User: The target is 4-oxalocrotonate tautomerase from Pseudonocardiaceae: MPIVRIDLAEGRDPDTLRACLHAVHAAIRDSLGVRDEQIRVLLNEIPPRLWSSGGQTLAERATHTEREQER

The starting design is a 79-residue minibinder: GLRVTLEDEDLSPRKKKFIIAMIITLIYLLIPGIANFSESDSEEEDFKKLVAEAFAFAESEEDRKKFLKFLEKYKKALQ

In silico complex, binder last:
């Protein structure tokens, strides 16, 4: 029973995420030849303030890129 | 920010890597601006690298053809 887990930063349109889940499901089904009920696809949206990489959160990187105006 | 894992009892490590690379590529196609939360300014190069990885892990021409079929299908769906 294949299980796909996707971690993704928040901020995307729900319809886009739904289309993504359908596409991933179809790719697994066609690649492995399993039945639909055997496939699990889990998408976990993570707030940018809670995703850290390279010593900074995604929120911190966005603020730096957008140029901080208020301190 | 994107992380994908695949758990399956019977997949070889190489097949698993191929499928993961394929899934990541599909997500890049379907979610415009996925790199907006990335440090990379070279989104096209990152996409080409993912495609190259999927082909490198493919075990057969059949797997390569399946991957290309999905790429074409979902490129059209974005229009």
């Amino acid at each position: 029973m294949p299980i796909v887990r996707i971690d993704l930063a928040e901020g995307r349109d729900p319809d886009t995420l739904r289309a993504c889940l359908h596409a991933v499901h179809a790719a697994i089904r066609d690649s492995l030849g399993v039945r639909d009920e055997q496939i699990r696809v889990l998408l976990n949206e993570i707030p940018p303030r809670l995703w850290s990489s390279g010593g900074q959160t995604l929120a911190e990187r966005a603020t730096h890129t957008e140029r901080e105006q208020e301190r | 920010g994107l992380r994908v894992t695949l758990e399956d009892e019977d997949l070889s490590p190489r097949k698993k890597k191929f499928i993961i690379a394929m899934i990541i590529t599909l997500i890049y196609l379907l979610i415009p601006g996925i790199a907006n939360f990335s440090e990379s300014d070279s989104e096209e190069e990152d996409f080409k690298k993912l495609v190259a990885e999927a082909f490198a892990f493919a075990e057969s021409e059949e797997d390569r053809k399946k991957f290309l079929k999905f790429l074409e299908k979902y490129k059209k769906a974005l229009q």

Where do they meet?

Reply: The binder's first strand pairs with a target strand, with backbone hydrogen bonds from binder Arg3, Thr5 and Glu7 to target Asp7, Arg5 and Ile3. Its first helix covers a hydrophobic surface that includes target Val4, Ile6, Cys20, Val24, Ile28 and Leu32. Its third helix meets target Ala23, Ala26, Ala27 and Asp30. Every structure and effect described here comes from computational prediction, not measurement.

User: What do Leu11Val and Ile31Thr do to the binder?

Reply: Both sit in loops, Leu11 against target Leu32 and Ile31 against target Arg12, Thr16 and Cys20. Predicted affinity is about unchanged, so the start remains the running best. Val11 still reaches Leu32, and Thr31 loses only Cys20, suggesting that these smaller branched residues preserve enough packing.

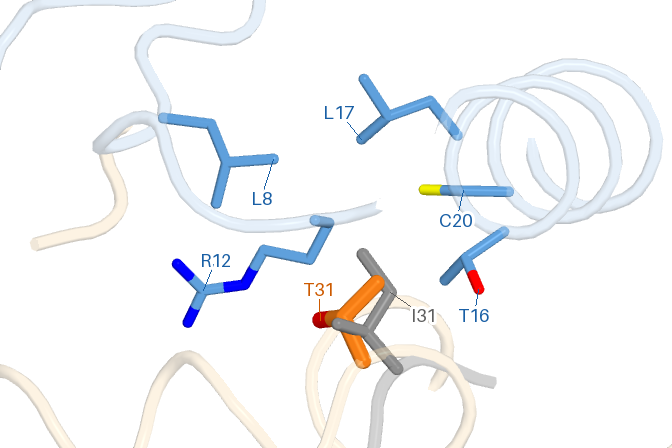
Binder change Ile31Thr, with the old side chain gray, the new one orange, and target residues including Arg12, Thr16 and Cys20 blue. Dashes in these pictures mark polar contacts in a single prediction; the discussion ignores those that don't recur across predictions.

User: What about Ile23Tyr with Phe70Leu?

Reply: Ile23, in the first helix, nestles among target Val4, Val24 and Ile28, while Phe70, in the third, covers target Ala26, Ala27 and Asp30. This variant is predicted to bind far worse and is dropped. It has no reliable modelled placement, so its contacts are unknown. Tyrosine may be too bulky and polar for that aliphatic patch, but Phe70Leu could also contribute.

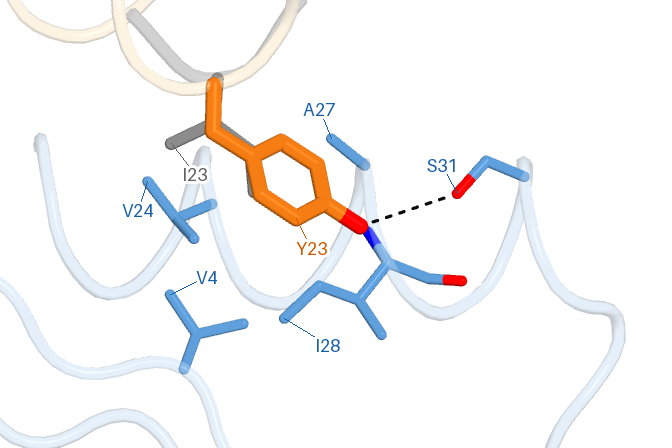
Binder change Ile23Tyr with target Val4, Val24 and Ile28.

User: And Gly1Pro with Leu2His?

Reply: These residues at the binder's N-terminus only graze the target around Asp7, Leu8 and Trp51. Predicted affinity holds steady, and the running best stands. Pro1 rests on target Trp51 and Leu58, His2 stays peripheral, and binder Ile27 loses target Cys20. The gain and loss may offset each other, or both may be minor.

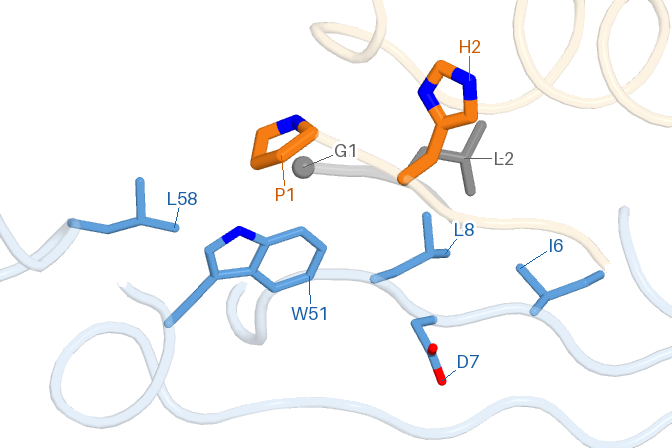
Binder changes Gly1Pro and Leu2His with target Asp7, Leu8, Trp51 and Leu58.

User: How does Gly1Leu with Asp8Phe fare?

Reply: Gly1 has only glancing contacts, and Asp8, in the loop after the first strand, touches target Pro2. The pair is expected to neither help nor hurt and is not kept. Leu1 hardly engages, while Phe8 spreads over target Met1, Pro2 and Leu32. Covering more of this edge apparently adds little.

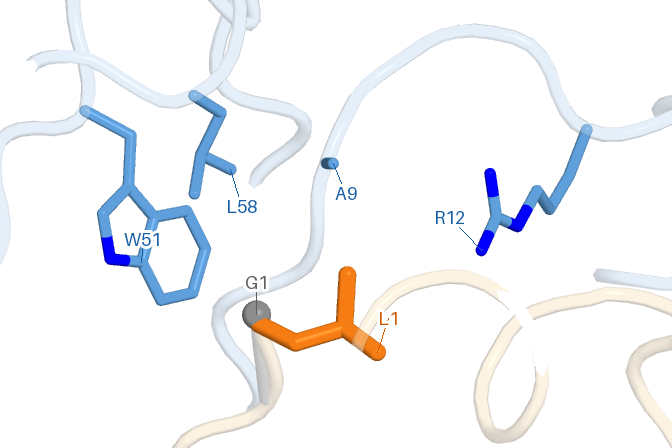
Binder change Gly1Leu with target Ala9, Arg12, Trp51 and Leu58.

User: What happens with Leu30Arg and Glu39Thr?

Reply: Leu30, in the first helix, leans on target Cys20, and loop residue Glu39 brushes target Arg61. The variant is predicted to bind about as well as the running best, which stays. Arg30 meets target Ala19 instead, Thr39 has no lasting contact, and binder Lys66 loses its hydrogen bond to target Asp30. Arginine's long aliphatic stem may partly stand in for leucine.

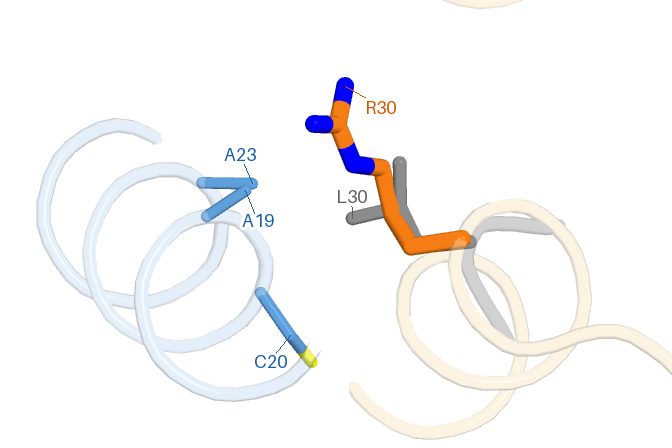
Binder change Leu30Arg with target Ala19, Cys20 and Ala23.

User: What about Arg3Lys and Asp8Leu?

Reply: Arg3 forms both a backbone hydrogen bond and a salt bridge with target Asp7, and Asp8 touches target Pro2. Predicted affinity scarcely moves, so neither change is adopted. Lys3 keeps the backbone bond without the salt bridge, which suggests that the charge pair is dispensable. Leu8 contacts target Pro2 and Leu32, while binder Leu11 lets go of Leu32.

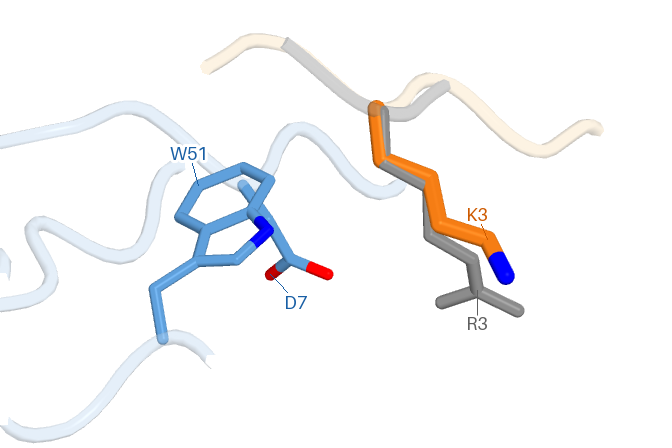
Binder change Arg3Lys with target Asp7 and Trp51.

User: And Thr5Trp with Lys66His?

Reply: Thr5 pairs with target Arg5, and Lys66, in the third helix, hydrogen-bonds to the backbone of target Asp30. There is no clear shift in predicted affinity, and the running best stays. Trp5 keeps the pairing and lies against Arg5, while His66 simply rests on Asp30. Strand pairing uses main-chain atoms, which probably explains the tolerance at position 5.

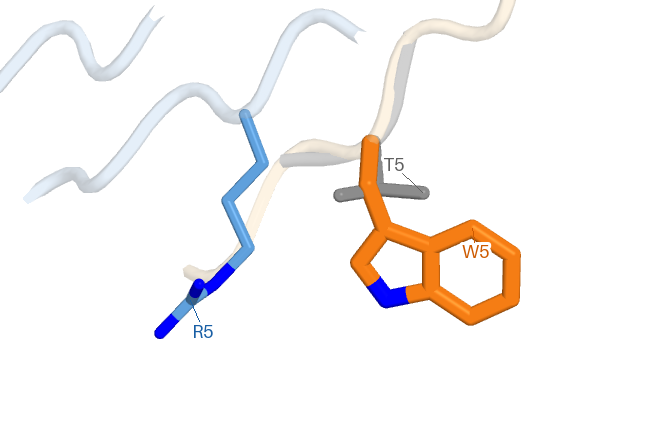
Binder change Thr5Trp with target Arg5.

User: What do Asp8Tyr and Phe37Pro do?

Reply: Asp8 sits by target Pro2, and loop residue Phe37 lies on target Ala9 and Arg12. This variant is predicted to bind much like the start and is set aside. Tyr8 covers target Met1, Pro2 and Leu32, Pro37 disengages, and binder Ile34 picks up target Leu8. Either the Phe37 contacts matter little or the new ones compensate.

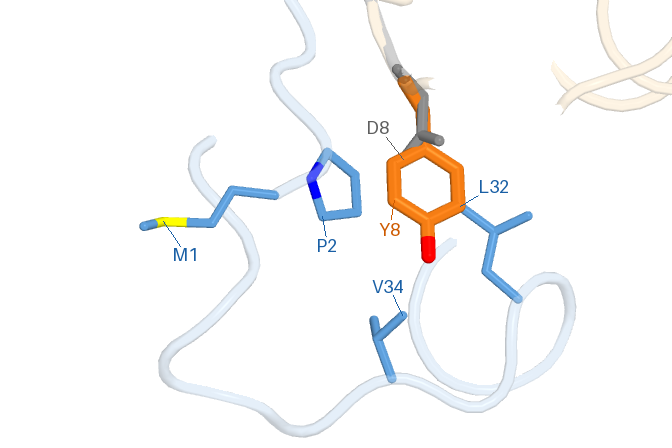
Binder change Asp8Tyr with target Met1, Pro2 and Leu32.

User: How about Val4Tyr and Ile19Phe?

Reply: The binder's Val4, in the paired strand, lightly touches target Val4, Arg5 and Ile6. Ile19, in the first helix, contacts target Leu32. Predicted affinity falls sharply, and both changes are discarded. The modelled complex is too uncertain to read contacts from. Larger rings might crowd the space where strand and helix meet the target, but either change could be responsible.

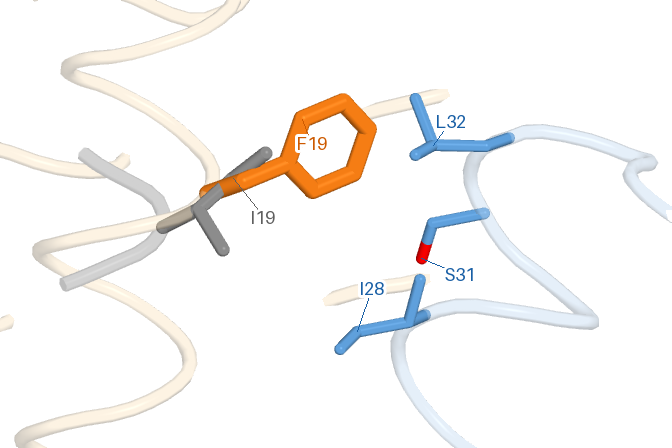
Binder change Ile19Phe with target Ile28, Ser31 and Leu32.

User: What about Ala35Gly and Phe70Met?

Reply: Loop residue Ala35 has no persistent target contact, while Phe70 covers target Ala26, Ala27 and Asp30. The pair is predicted to improve binding, and this variant becomes the running best. Gly35 stays off the target and Met70 only skims Ala27, so the contacts do not explain the gain. A freer loop or a more adaptable side chain might let the binder settle better.

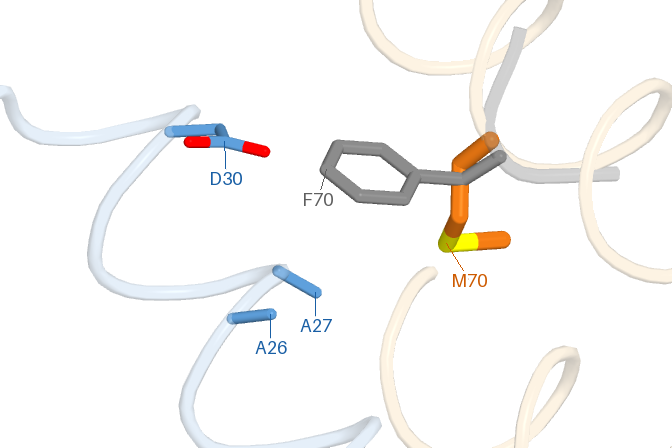
Binder change Phe70Met with target Ala26, Ala27 and Asp30.

User: On that background, what do Gly1Ala and Leu6Glu do?

Reply: Gly1 grazes the target around Trp51, and strand residue Leu6 brushes target Pro2, Ile3 and Val4. Predicted affinity decreases, so the changes are dropped. Ala1 gains packing against target Trp51 and Leu58, while Glu6 keeps the same light contacts. Since earlier variants tolerate proline and leucine at position 1, a charge in the nonpolar surroundings of position 6 is the likelier cause.

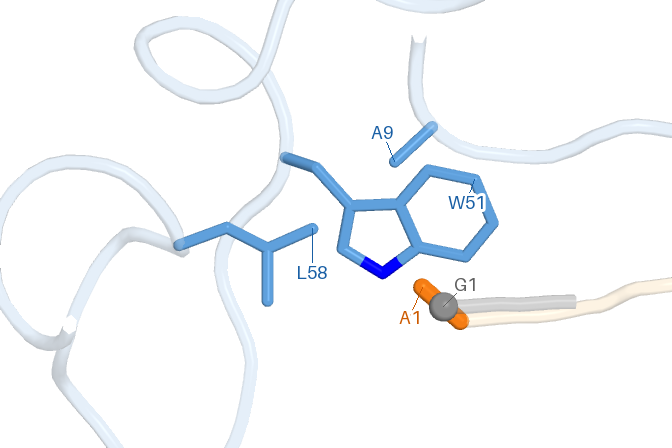
Binder change Gly1Ala with target Ala9, Trp51 and Leu58.

User: And Glu7Asp with Lys66Tyr?

Reply: In the running best, Glu7 pairs with target Ile3 and forms a salt bridge to target Arg5, while Lys66 hydrogen-bonds to the backbone of target Asp30 and Ser31. Predicted affinity stays level, and neither change is kept. The shorter aspartate preserves both interactions. Tyr66 touches target Ala27 and hydrogen-bonds to Asp30, as binder Met22 loses Ala27, which looks like an even exchange.

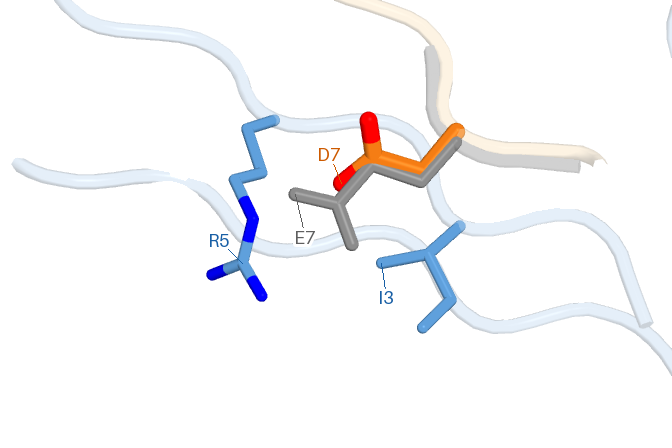
Binder change Glu7Asp with target Ile3 and Arg5.

User: What happens with Ile31Lys and Tyr74Leu?

Reply: Ile31 lies against target Arg12 and Cys20, and Tyr74, in the third helix, against target Ala23. These changes are expected to hurt and are not carried forward. Leu74 still reaches Ala23, but Lys31 comes away from the target, and binder Leu26 loses target Ala23 and Val24. Lysine may be repelled by Arg12 where neutral threonine is tolerated, although its effect is not isolated.

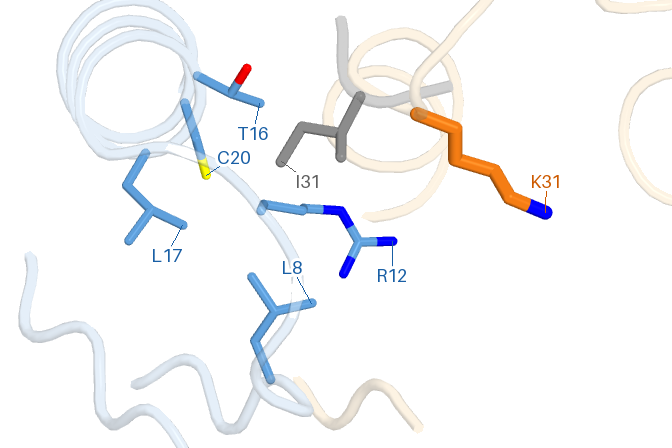
Binder change Ile31Lys with target Arg12, Thr16 and Cys20.

User: How does Leu6Asn with Ile23Val fare?

Reply: Leu6 skims target Pro2, Ile3 and Val4, and Ile23 sits among target Val4, Val24 and Ile28. The pair is predicted to impair binding, leaving the running best in place. Asn6 brushes only Ile3, and Val23 no longer reaches Ile28. Both changes remove hydrophobic surface, so either might account for the loss.

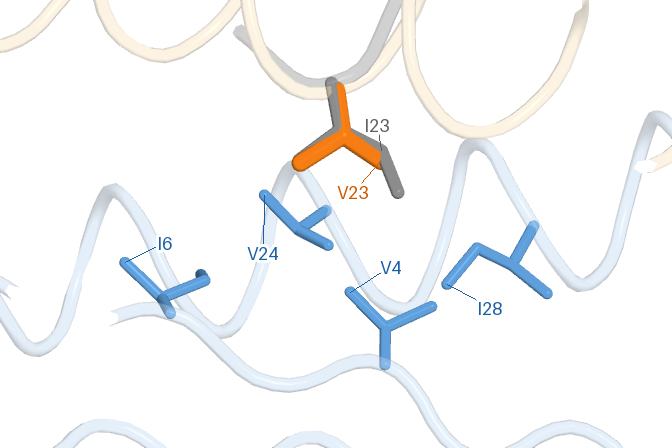
Binder change Ile23Val with target Val4, Ile6, Val24 and Ile28.

User: What if Ile23Val comes with Leu2Asn instead?

Reply: Ile23 has the same partners, and strand residue Leu2 lightly touches target Ile6, Asp7, Leu8 and Trp51. This variant is predicted to bind about as well as the running best, without replacing it. Asn2 stays marginal, and Val23 holds only target Val24. Valine thus seems tolerable, which points to Leu6Asn in the previous variant and fits the result with Leu6Glu.

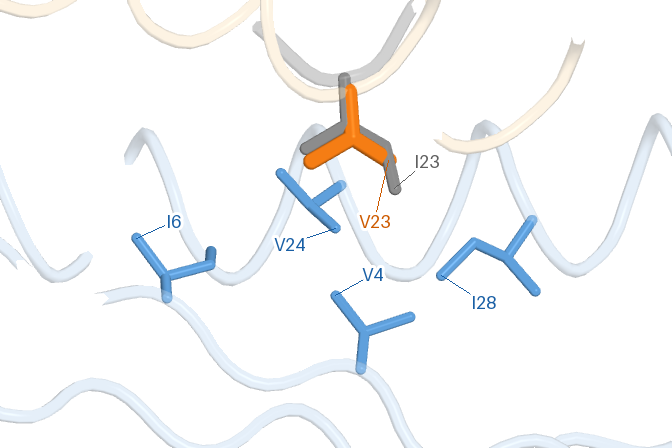
Binder change Ile23Val beside target Val4, Ile6, Val24 and Ile28.

User: What about Phe55Leu and Lys75Ile?

Reply: Neither Phe55, in the second helix, nor Lys75, in the third, is in regular contact with the target. Predicted affinity rises, making this variant the running best. The new residues also stay off the target, and binder Phe37 loses target Leu58, so the contacts offer no explanation. One or both changes may improve the binder's own packing.

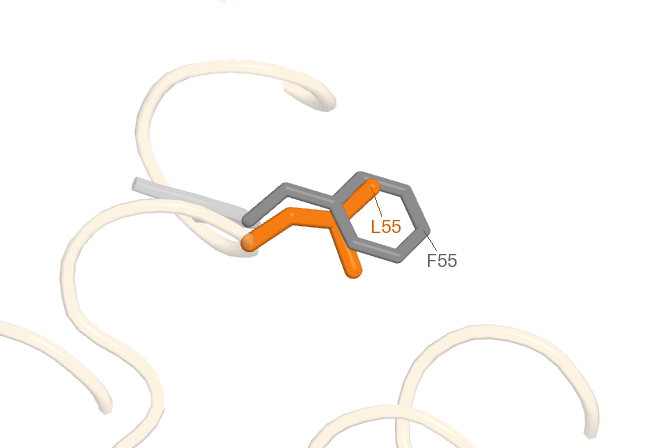
Binder change Phe55Leu, with no target residue near enough to be drawn.

User: And Lys15Ala with Met70Phe?

Reply: Lys15, in the first helix, grazes target Ser31 and Leu32, and Met70 now rests on target Ala27. Predicted affinity falls steeply, and the variant is dropped. Ala15 loses touch with the target, Phe70 retains Ala27, and binder Leu6 loses target Pro2. These small differences hardly explain so large a fall. Phe70 may fit poorly in this background, but the starting design accommodates it, so losing Lys15 may matter too.

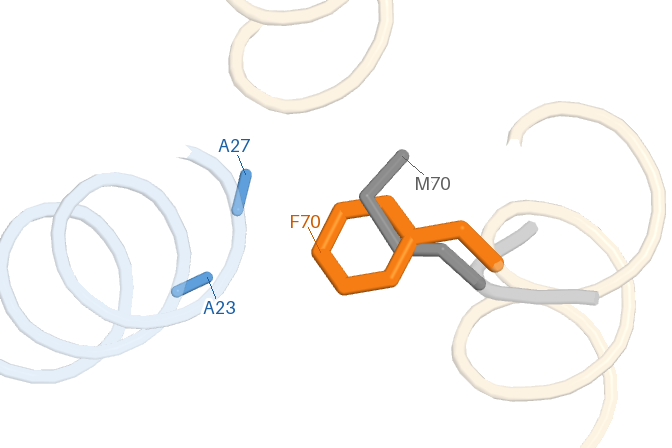
Binder change Met70Phe with target Ala23 and Ala27.

User: Which design is best overall?

Reply: It carries Ala35Gly, Phe55Leu, Phe70Met and Lys75Ile, has a confidently modelled interface, and is predicted to bind far better than the start. Its sequence is: GLRVTLEDEDLSPRKKKFIIAMIITLIYLLIPGIGNFSESDSEEEDFKKLVAEALAFAESEEDRKKFLKMLEKYIKALQ

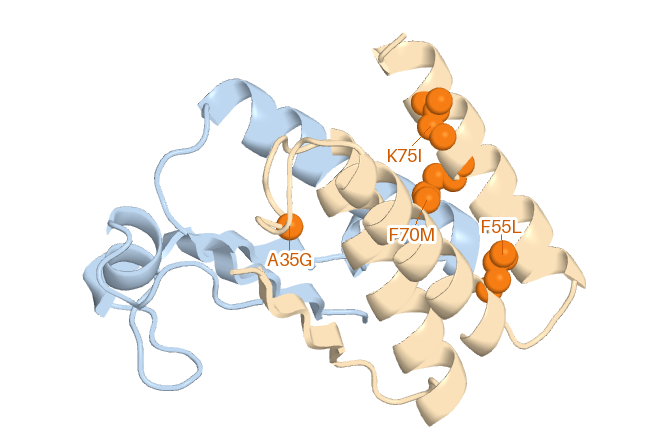
The whole final complex, with the target pale blue, the binder pale orange and side chains that differ from the start as orange spheres.

User: What does this target want from a binder?

Reply: The predictions favor a paired strand beside a hydrophobic helix. Binder positions 3, 5 and 7 bond to the backbone of target Asp7, Arg5 and Ile3, and each accepts another side chain that preserves the pairing. Nonpolar, nonaromatic side chains at binder positions 19, 22, 23, 26 and 27 cover the target helix from Cys20 to Leu32, along with target Val4 and Ile6. Around them, binder Ile31 meets target Arg12 and Cys20, while binder Met70 and Tyr74 rest on target Ala27 and Ala23.

They also favor leucine at binder position 6, Gly35 together with Met70, and Leu55 together with Ile75, so residues away from the interface deserve attention. Extra packing at positions 1 and 8 brings no evident benefit. With the caution that every change comes paired with another, the predictions argue against aromatic bulk at binder positions 4, 19 and 23, polar residues at 6, positive charge at 31, and Lys15Ala combined with Met70Phe.